Side-chain replacements in a minibinder against a PTS EIIA type-2 domain

The target was a PTS EIIA type-2 domain-containing protein from a Planctomycetota bacterium, and the starting design was a helical minibinder of 64 residues.

Target sequence: MKMLGFLSQDAIVTDMKSAAKEDAIKELIQVLVEQGQVSADDQDAILKAVLDREAIGSTGLGDGIAIPHVKDCAQVEGLTGAFGRSSSGIQFDAIDGKPVHLVFLILGGPNTTEEHIQVLRKLAALRMNTHFLRFLRNAEDHQGLVDTIQEMAGSVA

Starting sequence: SRRRNLLLTYAAIYRLFRGDLGEEALRRDPVFQRAKAAYERYVAENTEASAEELVRRLYAYLAR

Folding the sequences together gives this model.
Amino acid sequence: MKMLGFLSQDAIVTDMKSAAKEDAIKELIQVLVEQGQVSADDQDAILKAVLDREAIGSTGLGDGIAIPHVKDCAQVEGLTGAFGRSSSGIQFDAIDGKPVHLVFLILGGPNTTEEHIQVLRKLAALRMNTHFLRFLRNAEDHQGLVDTIQEMAGSVA
Amino acid sequence: SRRRNLLLTYAAIYRLFRGDLGEEALRRDPVFQRAKAAYERYVAENTEASAEELVRRLYAYLAR
């Protein structure tokens, strides 16, 4: 079952190890490989595609959230993605100059543009809802993150 | 500050959607419009500076 239309519960990292943007995106892609959603042979191509999108303009939205993503990713089918939380923070070139602590990675396969944009809208709206951002930051464990994300999905129209 | 936070929110959503939607679709996007409206309402209620002028400066900054 995919939360928000893209996120499996097994693709949630409770505390990420990376301290920089490229490493953080790579860490989340590796989770997708481990879960069988991305081929190990495709890791480098996907990482490059996400970083190419980041180069157009950082997806670090401020207030500790980033949503690195790529459309028309031939290496995946449908919407696939991962979420990670970092207690120590990640240098993500966010618009407010502060570290990122919540990272949503979204990979959109061919012919998923409309669904992908709807997901981006939902996640961008989190920047306007500090309540859910605070709950994600403060969730006690993996189940707490899952519960919070499911509640977000039910309240975001 | 609240003004700074609303401006950064507006800027973040502008930058995000410009990268994914292009300028035409961005202007009509409902999430973008909500962020824009929140900032413009706050400026209109709490400052003499024109909200339109501040938004125009933001667009110029983000276009670089």

All structures and outcomes here are predictions, with no measured affinity behind them.

The binder lay mainly on its first helix. Its L8, A12, L16, F17 and L21 covered a largely hydrophobic target surface including L61, I67, I95, I117 and L120. Binder N5 and T9 hydrogen-bonded to target R127, while binder D20 and D29 formed salt bridges with target R53 and R121, respectively. Each candidate was built on, and compared with, the best design so far, called the working design.

1. D29->W had a strongly negative predicted effect, leaving no reliable pose. The loop aspartate had paired with target R121. Tryptophan removed that charge and added a bulky ring, either of which may have disturbed docking.

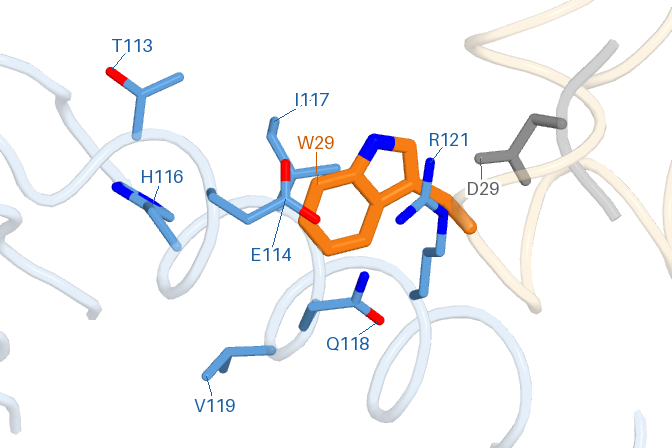
D29->W laid onto the earlier pose near target I117 and R121, with the old side chain gray, the new one orange and target residues blue. The close-ups each come from a single predicted structure, whose polar contacts are dashed; the discussion ignores those that don't recur across predictions.

2. For R15->N + L16->M + G19->A, the predicted effect was negative. Asparagine kept the hydrogen bond to the target's S58 backbone but lost arginine's packing on G57, S58 and I95. Methionine still met target L61 and I67, and reached H69, but released T59 and R53. Thinner packing may explain the result, though no replacement could be blamed individually.

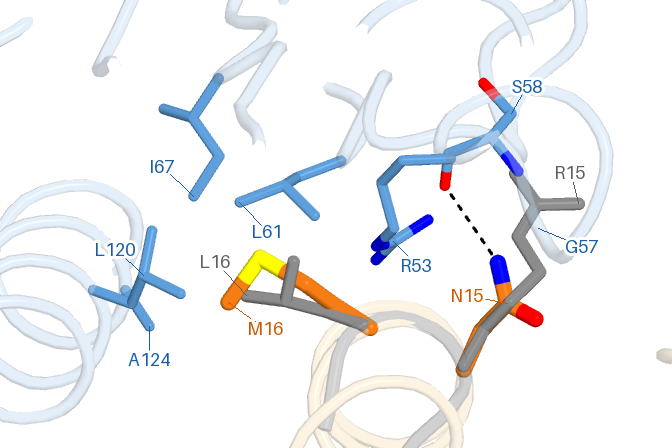
R15->N and L16->M near target S58, L61 and I67.

3. The predicted effect of G19->A + V55->I + Y59->N was positive, and this became the working design. Position 19 only grazed target R53 and I56 before and after, and the two fourth-helix positions made no lasting contact. Binder V31 gained target A124, while R15 and L16 lost some contacts. The benefit may have arisen within the binder's fold.

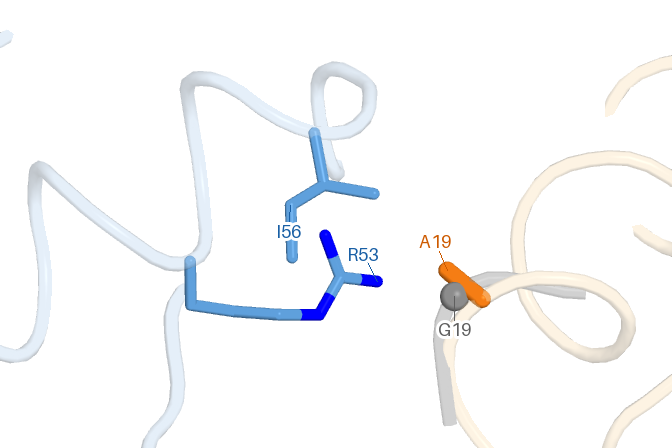
G19->A beside target R53 and I56.

4. L21->P + D29->E + R34->H produced a large negative predicted effect and no dependable pose. The original residues had contacted target I117, R121 and M128, respectively. Proline tends to disrupt helices and was a plausible culprit, but was not tested alone.

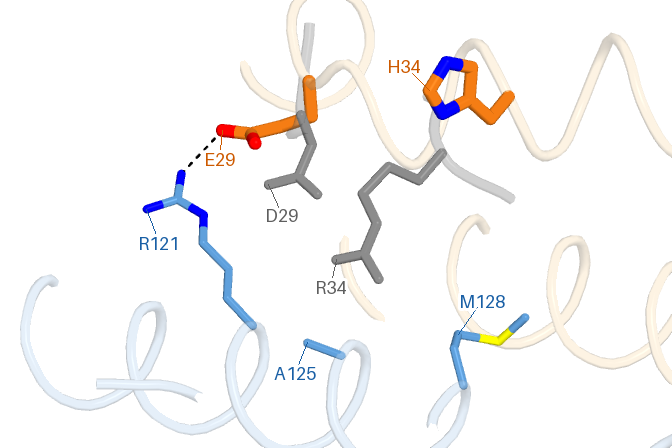
D29->E and R34->H near target R121 and M128.

5. With D20->Y, the predicted effect was sharply negative, and the binder could not be placed with confidence. Aspartate had formed a salt bridge with target R53 and hydrogen bonds with H69 and, through its backbone, K71. A large neutral ring probably suited this basic, polar site poorly.

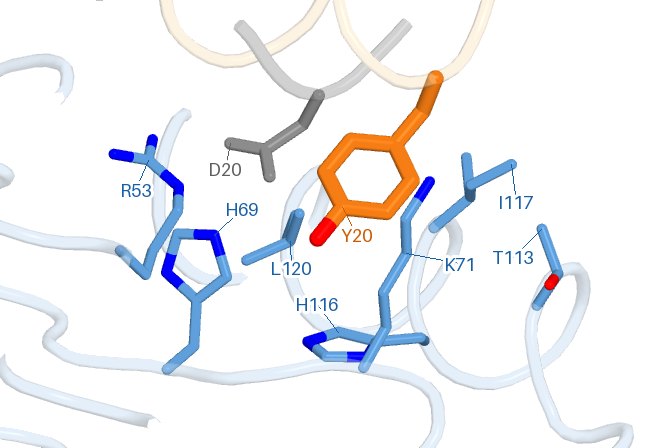
D20->Y among target R53, H69 and K71.

6. R4->Y + A12->V + F17->H was strongly negative in predicted effect, again without a credible pose. R4 had only brushed target D96, whereas A12 sat against target L61 and I95, and F17 against L120, R121 and A124. Valine may have crowded the first patch, or the more polar histidine weakened the second.

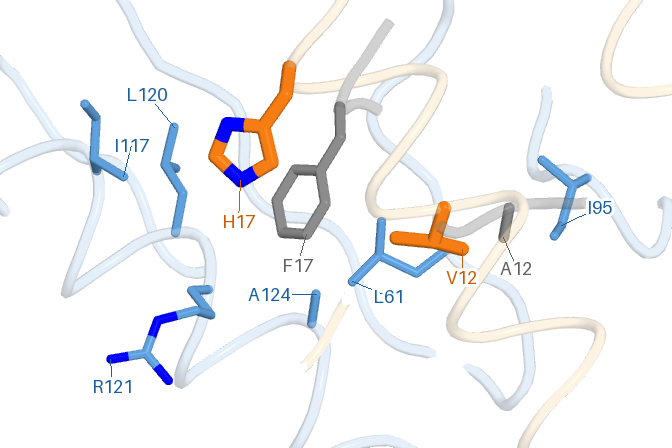
A12->V and F17->H near target L61, I95 and L120.

7. A49->E had a positive predicted effect and was carried forward. Neither residue at this fourth-helix position held a contact with the target. Target M128 exchanged binder I13 for A35, and binder D20 lost its backbone bond to target K71. These shifts did not clearly explain the gain.

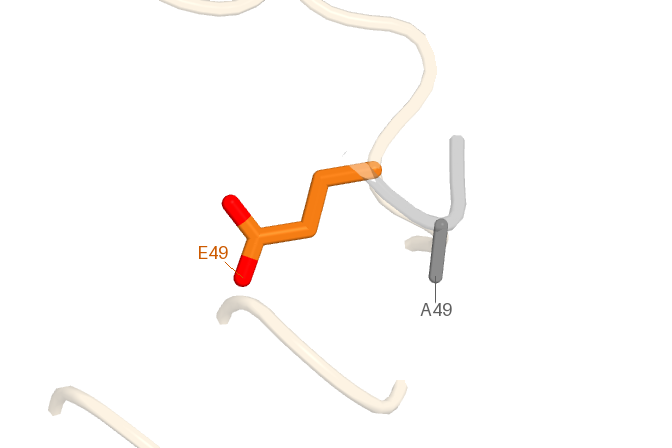
A49->E, with the old binder laid onto the new pose and no target residue near enough to draw.

8. A large negative predicted effect followed R64->E. The terminal arginine had lightly touched target I95 and G97; glutamate made no persistent contact, and the shifts seen in candidate 7 reversed. A negative charge may have been unwelcome near target D96, although so little lost contact left the cause uncertain.

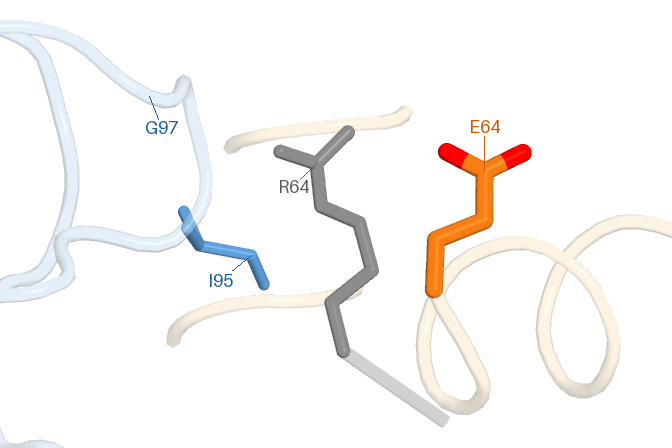
R64->E near target I95 and G97.

9. For A12->V + L21->F + V31->I, the predicted effect was strongly negative, with no trustworthy pose. All three enlarged side chains already in contact: A12 with target L61 and I95, L21 with I117, and V31 with R121 and A125. Crowding was plausible. Valine at 12 had now appeared in two poorly placed candidates, but never alone.

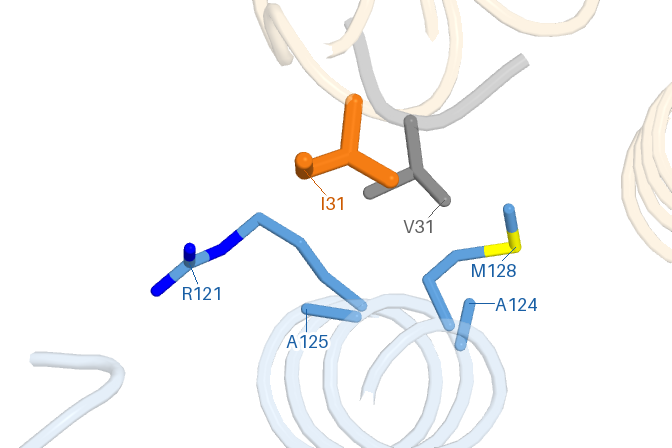
V31->I near target R121, A124 and A125.

10. The reversion A19->G had a negative predicted effect. Both residues merely skimmed target R53 and I56, and binder L16 and D20 even recovered contacts. This isolated alanine's contribution, which probably came from stabilizing the first helix more than flexible glycine could.

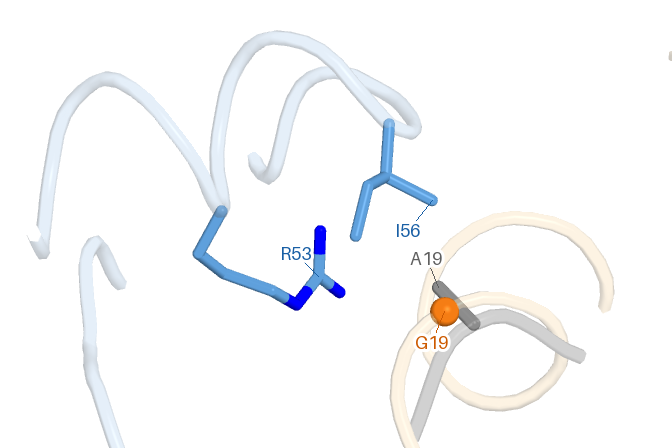
A19->G beside target R53 and I56.

11. R15->Y gave a strongly negative predicted effect. Tyrosine still rested on target I95 but lost the hydrogen bond to the S58 backbone. Binder A12 also left target I95, and binder R4 approached the like-charged target K98. Arginine's flexible reach probably let it pack and donate a hydrogen bond together, as the stiffer ring did not.

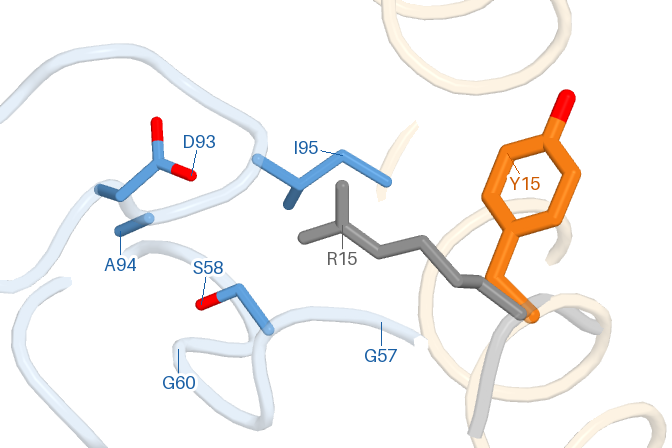
R15->Y near target S58 and I95.

12. The predicted effect of A35->Q was negative. This third-helix position touched target M128 with either residue, but binder R34 lost M128, N5 lost its bond to target R127, and L8 left target I95. The longer, polar side chain may have nudged the binder out of position.

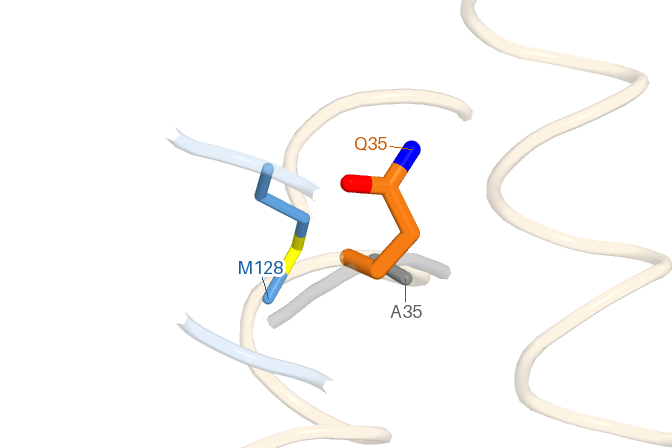
A35->Q beside target M128.

13. Q33->M was positive in predicted effect and joined the working design. Neither side chain at this third-helix site engaged the target. However, binder I55 and L58 now packed against target M128, and D20 regained its backbone bond to target K71, while D29 lost its salt bridge. Methionine may have acted indirectly, bringing the fourth helix into play.

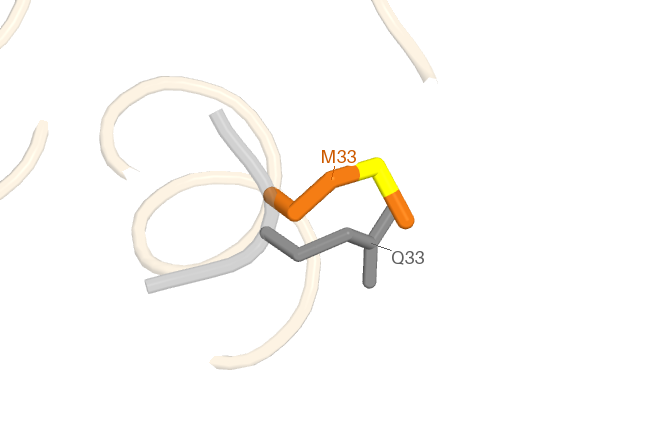
Q33->M, with the old binder laid onto the new pose and no target residue within drawing range.

14. L62->F had a large negative predicted effect. Leucine had nestled against target R121, A124 and A125; phenylalanine held no contact, and binder I55, L58 and Y61 also came away. The ring was probably too large for the fourth helix to stay seated, and the return of D29's salt bridge did not compensate.

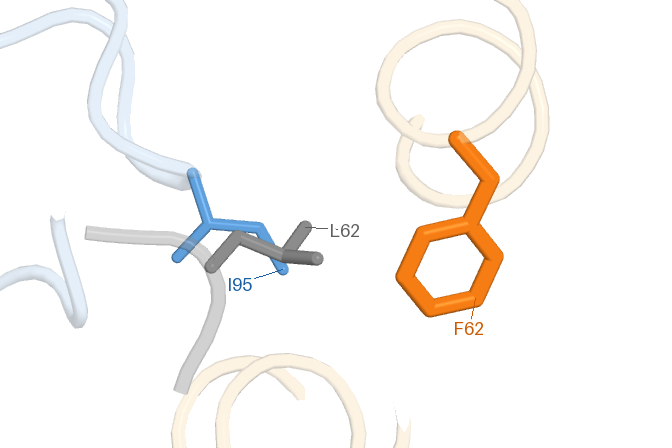
L62->F, with the old binder laid onto the new pose and target I95 drawn.

15. For L58->I, the predicted effect was strongly negative. Leucine had packed on target M128, but its isomer did not, and binder I55 and Y61 lost their contacts too. Since size and hydrophobicity barely changed, branching nearer the backbone was the likely difficulty.

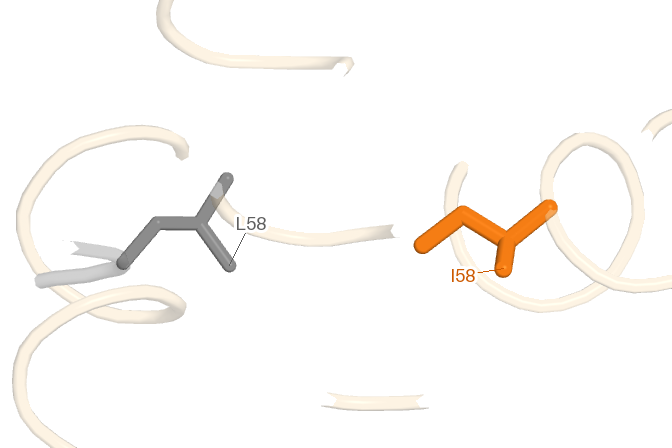
L58->I, with the old binder laid onto the new pose and no target residue close enough to show.

16. The predicted effect of R64->Y was essentially neutral, and arginine was retained. By now it lay against target R121, with a backbone hydrogen bond to Q118. Tyrosine only grazed both, but binder Y61 gained a backbone bond to target R121, perhaps offsetting the loss.

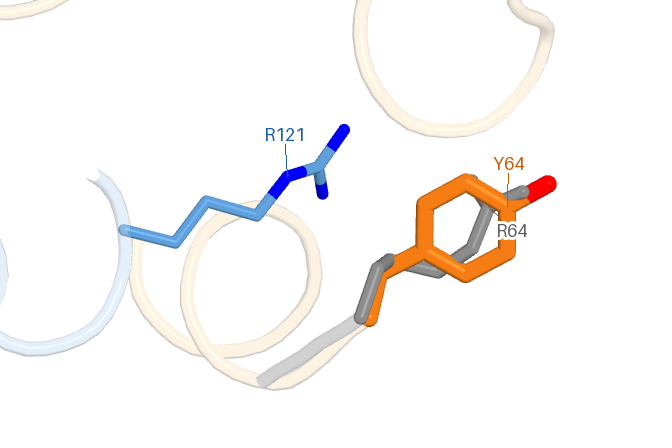
R64->Y beside target R121.

The best design was candidate 13, carrying G19->A + Q33->M + A49->E + V55->I + Y59->N. It had a confidently modelled interface and a large predicted advantage over the start.

Final sequence: SRRRNLLLTYAAIYRLFRADLGEEALRRDPVFMRAKAAYERYVAENTEESAEELIRRLNAYLAR

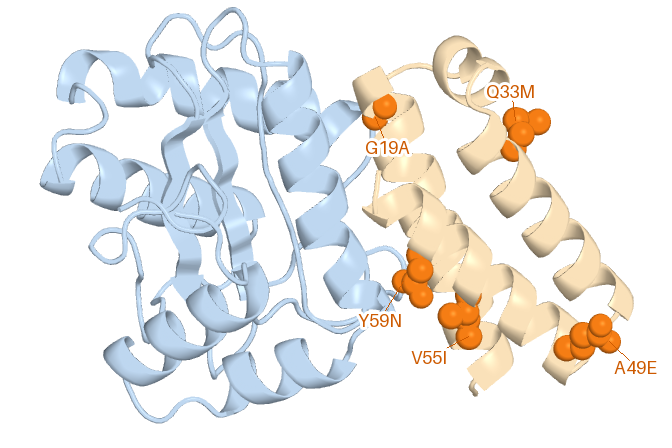
The final complex, with the target pale blue, the binder pale orange and side chains differing from the start as orange spheres.

Against this target, the predictions favored a first helix combining snug hydrophobic packing with polar anchors. Binder L8, A12, L16, F17 and L21 covered target I95, L61, I67, L120 and I117, while N5 and T9 bonded to target R127. The best-supported anchors were a small acid at binder position 20, facing target R53 and H69, and arginine at 15, reaching the target's S58 backbone. Alanine was preferred to glycine at 19.

On the fourth helix, the predictions favored leucine at 58 and 62, against target M128 and the R121, A124 and A125 patch, supported by binder I55 and Y61. Positions outside the interface, such as 33 and 49, also mattered, and the final design did without the D29 salt bridge. They disfavored aromatic rings at binder positions 15, 20, 29 and 62, isoleucine at 58, glutamine at 35 and glutamate at 64. Valine at 12 and proline at 21 remained suspect, having been tested only in combination.